# Nanobody substitutions against a Synechococcus DUF309 protein

The target is a DUF309 domain-containing protein from Synechococcus, possibly a single domain of it: MAACPDVALASALALFAQEDWYACHDALEELWQESPESRRRPLHTLVQVAVAMVHWQQGNRRGATLLWGEAVARLSHCRDELDGVDLVHLNEQGRRWLRFLQASPGGTVPPPPRLCRPAGSEPRKAD

The starting binder is a nanobody: AVQLQASGGGFVQPGGSLRLSCAASGFLFKKQAMGWFRQAPGKEREFVSAIGNRFGDTYYADSVKGRFTISRDNSKNTVYLQMNSLRAEDTATYYCAAALGWKDLENDEEPSFYWGQGTQVTVSS

Structure prediction before any mutation:
């Protein structure tokens, strides 16, 4: 029984919000492999963000840097391709993470990355 | 066993150019994020550049942007770093690195990170 793409994405986003980066990466990669070409680049970017955070949790600062670098580079050329996920906001978070990862140890750790909620749930201007 | 062998370092005058190569083996090269780090004497290793696995997207540290170019040749399992307009502060040992994901870790349940042997770049008059 194949899961509906909206349901599968919602499940992966919930794991992302729980900061369960391993499970999130696994769910996103499965969705990515089954997705049409138009969704594959943004989905793979989310996979790489989750993997970067697994590296970070394991103390692999430099691995996190490589994976975040790839993700940010891709987001700079890819805007609003994944329905319901604000890629501009993710890119801003990724740039903050890259500055932190490239700086000397001991700086303020950025908040964990967050993805936007399903469409229409949060007005951007009120932030 | 994962092996990353960096080469191409040397002595060069300021303003000069060098091209580093990194031959990789022991993993599925085209599926891995690759990059370069460098370490000057008495300093921590710092990030230089990254290149993505599937789509080839590149990212650079601000200090080298516009002067260095990373590339990869998946048919040769090799990553390159073209370094132009070299400055004294680029003097360092340069290390090739790979970040491995889940699909390439059949005998390892977690992602892994690997360094190669470094190659020395010295920029002086």
């Amino acid at each position: 029984m194949a899961a509906c793409p909206d349901v599968a994405l919602a499940s992966a986003l919930a794991l992302f919000a729980q900061e369960d980066w391993y499970a999130c990466h696994d769910a996103l990669e499965e969705l990515w492999q089954e997705s049409p070409e138009s969704r594959r680049r943004p989905l793979h970017t989310l996979v790489q963000v989750a993997v970067a955070m697994v590296h970070w949790q394991q103390g692999n600062r430099r691995g996190a840097t490589l994976l975040w670098g790839e993700a940010v580079a891709r987001l700079s050329h890819c805007r609003d391709e994944l329905d319901g996920v604000d890629l501009v906001h993710l890119n801003e978070q990724g740039r903050r993470w890259l500055r932190f990862l490239q700086a000397s140890p001991g700086g303020t750790v950025p908040p964990p990355p967050r993805l936007c909620r399903p469409a229409g749930s949060e007005p951007r201007k009120a932030d | 066993a994962v092996q990353l062998q960096a080469s191409g370092g040397g002595f060069v005058q300021p303003g000069g150019s060098l091209r580093l190569s990194c031959a990789a083996s022991g993993f599925l090269f085209k599926k891995q994020a690759m990059g370069w780090f460098r370490q000057a004497p008495g300093k921590e290793r710092e990030f230089v550049s990254a290149i993505g696995n599937r789509f080839g997207d590149t990212y650079y540290a601000d200090s080298v942007k516009g002067r260095f170019t990373i590339s990869r040749d998946n048919s040769k399992n090799t990553v390159y770093l073209q370094m132009n307009s070299l400055r004294a502060e680029d003097t360092a040992t340069y290390y090739c690195a790979a970040a491995l994901g889940w699909k390439d870790l059949e005998n390892d349940e977690e992602p892994s990170f690997y360094w190669g042997q470094g190659t020395q770049v010295t920029v002086s008059s």

The site is mostly helical. Target L66 and L67 offer a nonpolar patch near R62, while target R41, H44 and R74 form a more polar region. Numbering runs sequentially along each chain, without an antibody scheme, and residues belong to the binder unless marked as the target's.

Every structure and binding outcome here is computed rather than measured. Each mutant is compared with its parent, the best design so far.

1. In CDR2, G52 grazes target E70, and N53 grazes target H44, Q48 and E70. Which way does predicted affinity move with G52N and N53H? Sharply downward. No reliable pose emerges. Position 52 may need glycine's small size or flexibility, though either substitution could be responsible.

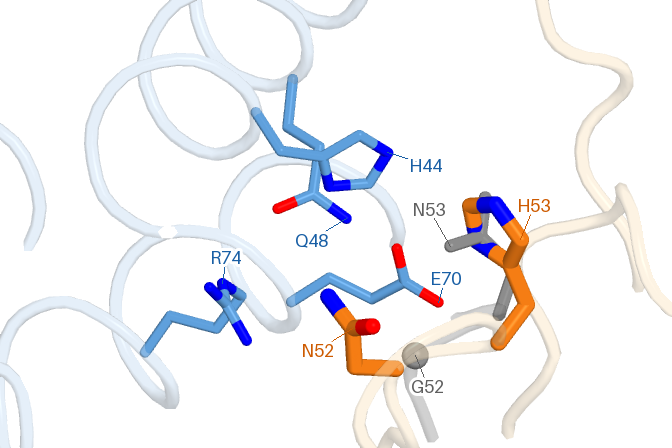
G52N and N53H near target H44, Q48, E70 and R74, with old side chains gray, new ones orange and target residues blue. In every panel, a dashed line is a polar contact in that particular model; a bond that most other predictions lack is treated as absent in the text.

2. G52 lies at the edge of target E70, and T58 lightly touches target A73. How do G52Y and T58S change modelled binding? They erode it severely, leaving the complex uncertain. Threonine to serine is conservative, so the bulky tyrosine is the likelier cause.

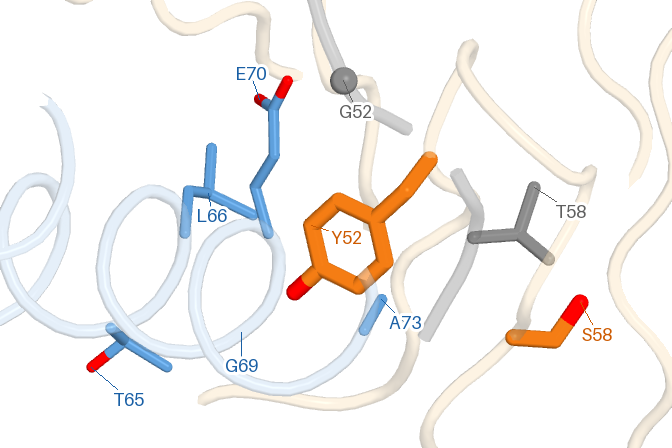
G52Y and T58S near target L66, G69, E70 and A73.

3. G35 in CDR1 brushes target L66, while Y59 in CDR2 rests against target G69, V72 and L98. What consequence do G35E and Y59N have? Predicted binding becomes much weaker, with no dependable pose. A charge beside leucine or the loss of an aromatic ring could explain it.

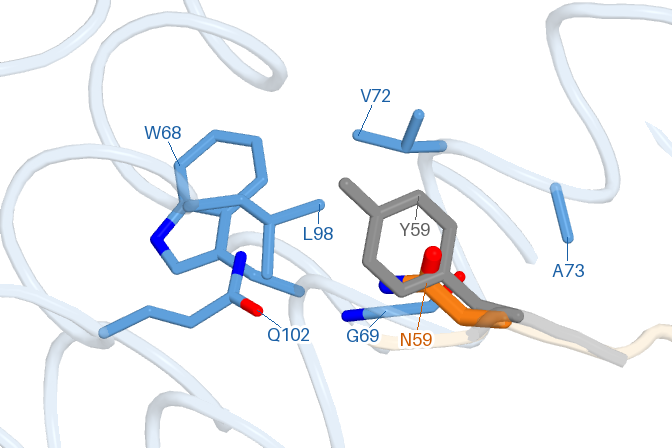
Y59N, overlaid on the parent's pose, near target G69, V72 and L98.

4. N53 skims target H44, Q48 and E70, and F55 leans on target R41, H44 and R74. With N53H and F55G, is the binder predicted to become less sticky? Yes, far less, and it cannot be placed confidently. Losing the ring plausibly hurts, although N53H also appears in mutant 1.

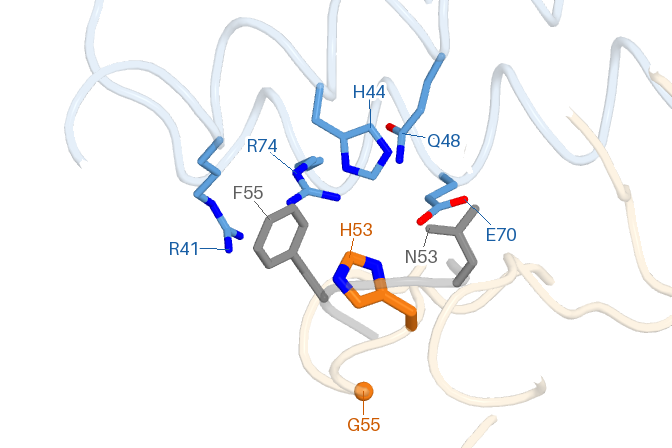
N53H and F55G near target R41, H44, E70 and R74.

5. M34 and G35 in CDR1 both make marginal contact with target L66. Where does computed affinity go with M34F and G35M? Steeply downward. No trustworthy pose results, but larger side chains might crowd the interface or the nanobody's own core.

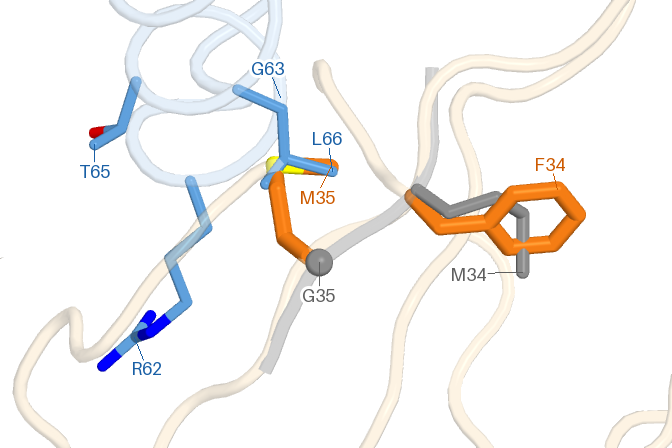
M34F and G35M, overlaid on the parent's pose, near target R62 and L66.

6. F113 in CDR3 sits against target R62, G63 and L66. What does F113Q do to predicted binding? It erodes it greatly, and no convincing complex forms. This lone substitution suggests that polar, flexible glutamine cannot replace a flat hydrophobic ring on this patch.

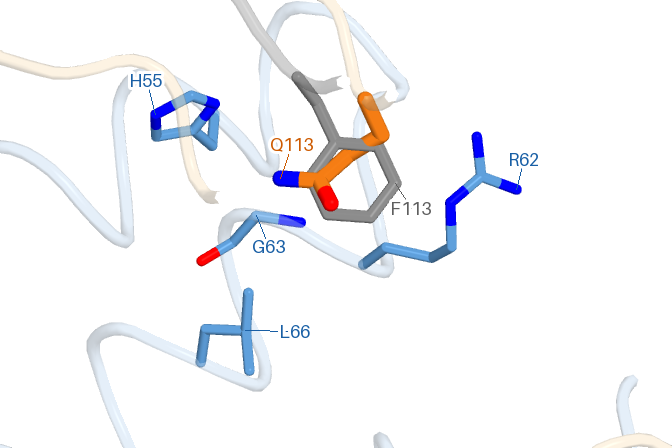
F113Q near target H55, R62, G63 and L66.

7. L100 in CDR3 only just reaches target H55. What follows from L100E? Predicted binding becomes stronger, and this mutant becomes the parent. E100 makes a backbone hydrogen bond with target H55, while W102 loses its packing against target Y22 and H25. The gain may reflect a resettled loop more than the charge itself.

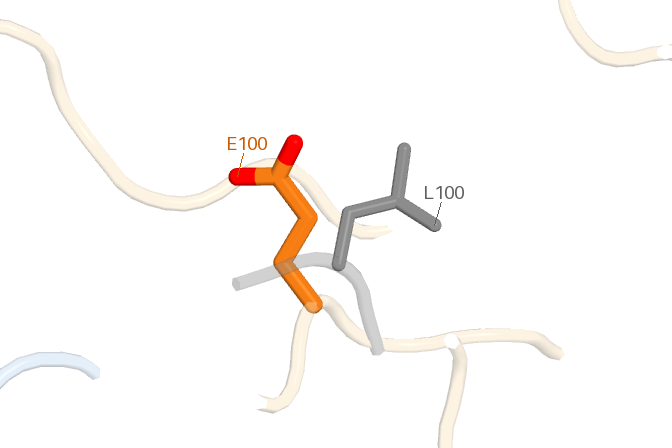
L100E, with no target residue close enough to draw.

8. T58 brushes target A73, and S112 in CDR3 brushes target H55. Do T58I and S112F make the modelled binder less sticky? Yes, much less, with no reliable pose. Added hydrophobic bulk may disturb either loop, but the two effects cannot be separated.

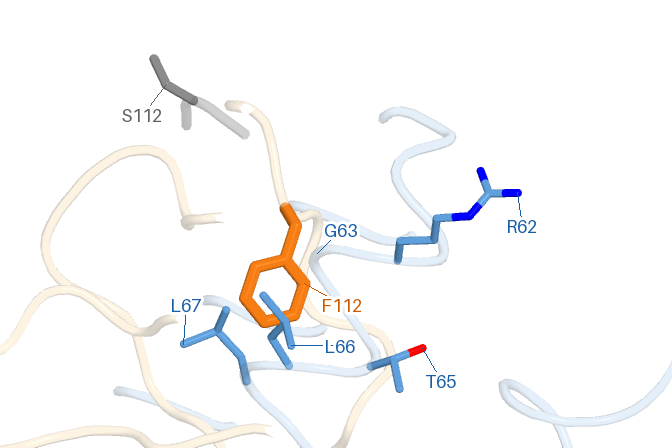
S112F, overlaid on the parent's pose, near target R62, G63 and L66.

9. F55 lies against target R41, H44 and R74, while A97 in CDR3 grazes target L66. In which direction do F55D and A97K move predicted affinity? Far downward. The binder's placement is uncertain. Aspartate might suit the arginines but sacrifices the ring, and lysine may bring unwelcome bulk and charge toward leucine.

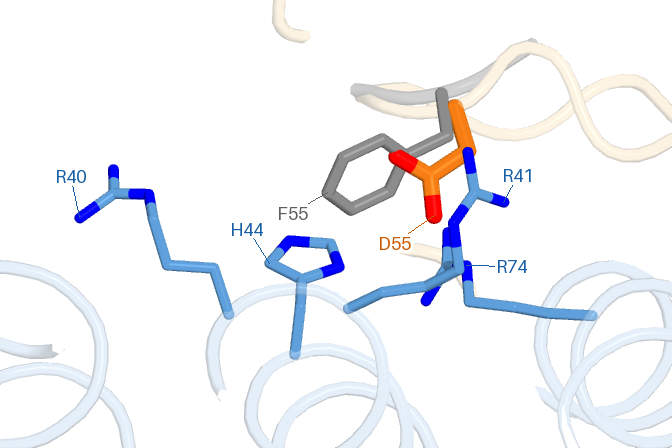
F55D, overlaid on the parent's pose, near target R40, R41, H44 and R74.

10. In CDR3, A99 nestles against target L66, and N107 has no lasting target contact. How do A99Y and N107F alter computed binding? They erode it heavily, leaving no dependable pose. Tyrosine probably overfills alanine's space, though N107F may contribute.

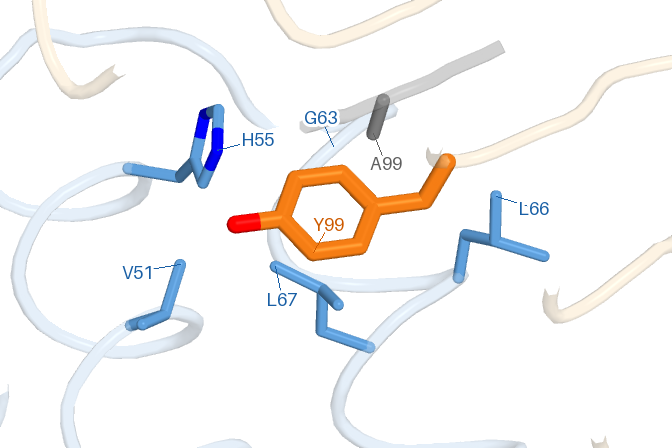
A99Y near target H55, G63, L66 and L67.

11. D57 in CDR2 forms salt bridges with target R41 and R74 and packs against target A73 and R74. A99 meets target L66. What is the effect of D57E and A99V? Predicted binding becomes weaker. E57 keeps the same partners, V99 touches target H55, G63, L66 and L67, and P111 loses its packing on target H55. Valine's extra contacts may represent crowding, though the longer glutamate could also fit less well.

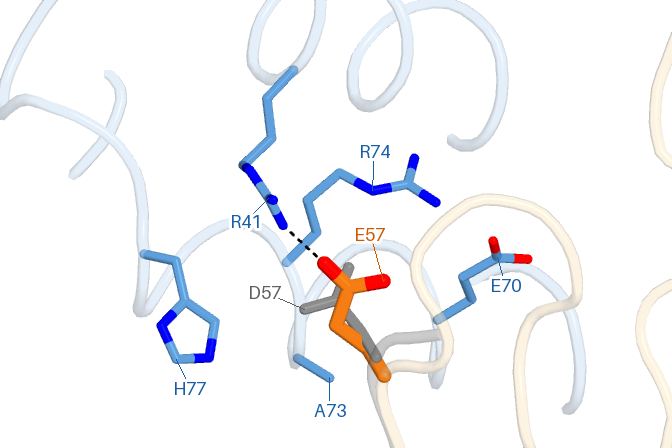
D57E near target R41, A73 and R74.

12. In CDR3, G101 skims target V47, Q48, V51 and L67, while W102 packs against and hydrogen-bonds to target E29. Is the binder expected to be less sticky with G101S and W102F? No, about equally sticky, and the parent stays. S101 still touches only lightly, F102 has no steady contact, and R54 gains packing on target H44. The tryptophan's contacts appear dispensable here, or are compensated.

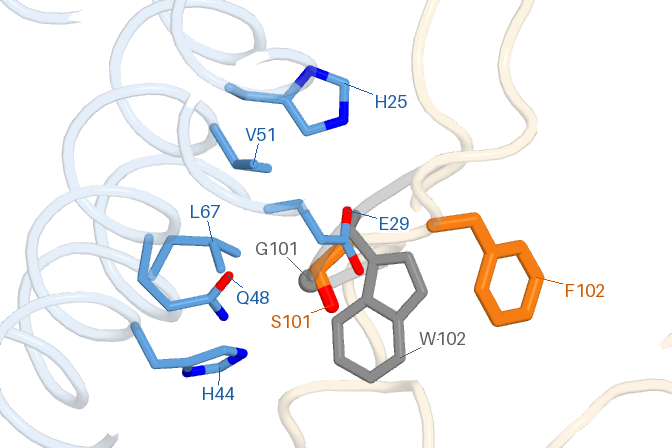
G101S and W102F near target E29, Q48, V51 and L67.

13. R54 in CDR2 rests on target W32, and P111 in CDR3 on target V54, H55 and Q58. Which way does modelled affinity move with R54H and P111S? It stays roughly put, and neither is kept. H54 contacts target W32 and H44, while S111 has no steady partner. New packing of E44 on target P105 and L105 on target V51 may help offset the lost proline.

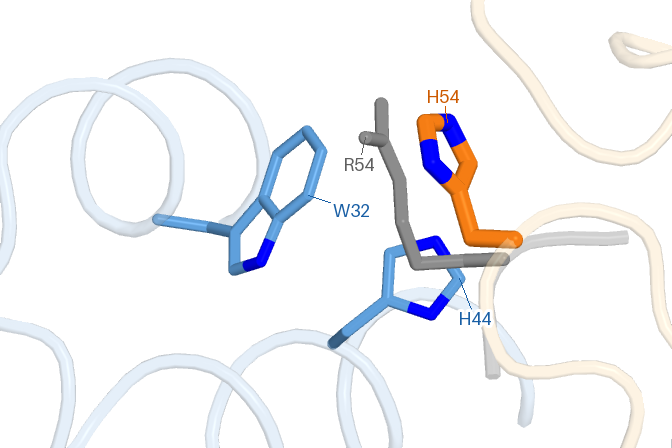
R54H near target W32 and H44.

14. A97 lightly touches target L66, and A99 packs against it. How do A97Y and A99L change predicted binding? They erode it severely, and no credible pose remains. Together with mutants 9 to 11, this suggests little spare room beside that leucine, although neither position is tested alone.

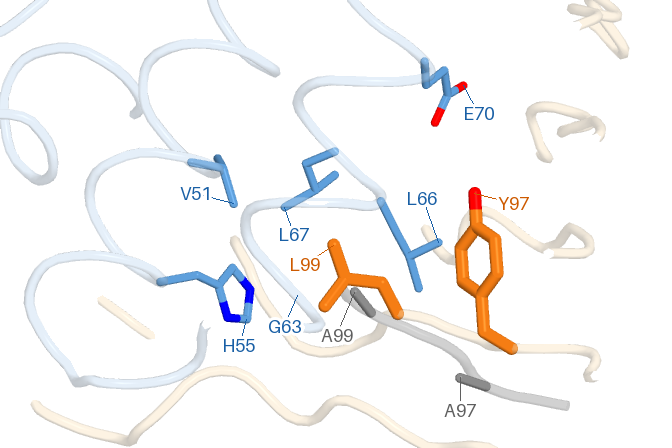
A97Y and A99L near target G63, L66 and L67.

15. K31 in CDR1 has no steady target contact, and S112 grazes target H55. What consequence do K31N and S112E have? Computed binding becomes stronger, and both pass into the parent. N31 still lacks a partner, and E112 still only grazes target H55. F113 loses packing on target N60, and D57 comes near the like-charged target E70. These contacts do not explain the gain.

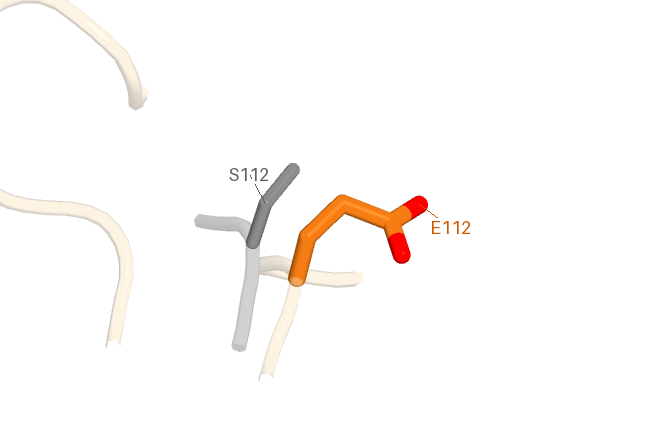
S112E, with no target residue near enough to show.

16. Y59 covers target G69 and L98, while K103 in CDR3 brushes target E29. With Y59S and K103H, is the binder predicted to be less sticky? Yes, far less. S59 retains only target G69, H103 still brushes target E29, and A33 loses packing on target L67. The missing ring is the likelier cause, consistent with mutant 3.

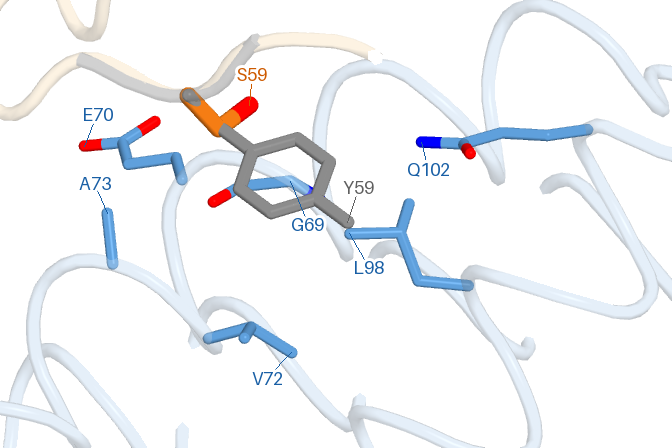
Y59S near target G69, V72, L98 and Q102.

17. F55 contacts target R41, H44 and R74, and E110 in CDR3 just reaches target Q58. Where does predicted affinity go with F55Y and E110P? Upward, and both are kept. Y55 preserves the ring's contacts, P110 packs against target Q58, and N53 gains a hydrogen bond to target H44. Tyrosine may suit these polar surroundings and proline may steady the loop, but neither can be credited alone.

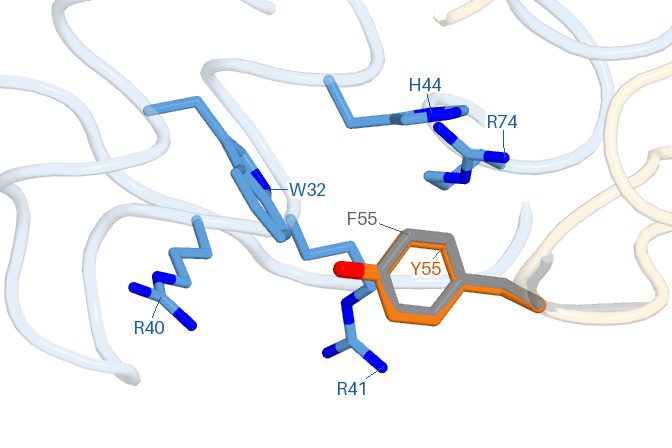
F55Y near target R41, H44 and R74.

The best design overall carries K31N, F55Y, L100E, E110P and S112E, and is predicted to bind far better than the start: AVQLQASGGGFVQPGGSLRLSCAASGFLFKNQAMGWFRQAPGKEREFVSAIGNRYGDTYYADSVKGRFTISRDNSKNTVYLQMNSLRAEDTATYYCAAAEGWKDLENDEPPEFYWGQGTQVTVSS

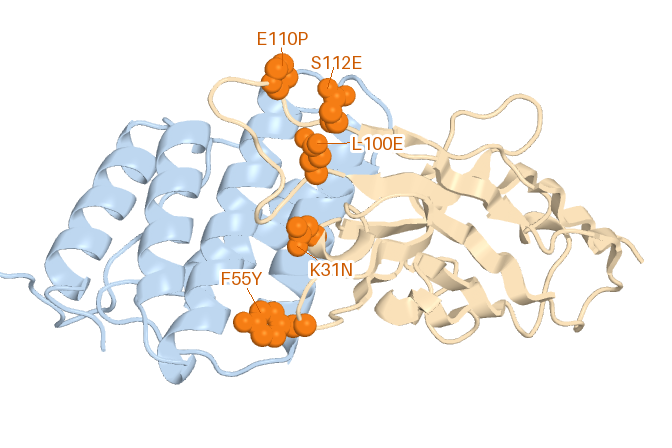
The final complex, with the target pale blue, the binder pale orange and side chains that differ from the start as orange spheres.

The predictions favor a binder that surrounds target R62 and L66 with aromatic side chains. F113 has the most direct support, while framework F37, F47 and W115 make contacts there but are untested. Rings also appear preferred at position 55, against target R41, H44 and R74, and at position 59, against target G69 and L98. Between them, acidic D57 pairs with target R74.

In CDR3, the predictions favor E100, with its backbone hydrogen bond to target H55, and the best design places P110 and P111 against target Q58. N31 and E112 are favored as a pair, for unclear reasons. Positions 54, 101, 102 and 111 tolerate the paired substitutions tried.

The changes to avoid, judging mostly from paired substitutions, are enlarging G35, G52, A97 or A99, introducing histidine at 53, and removing the rings at 55, 59 or 113. This target is predicted to prefer small residues where the nanobody approaches the helix carrying target L66 and E70, with aromatic packing around them.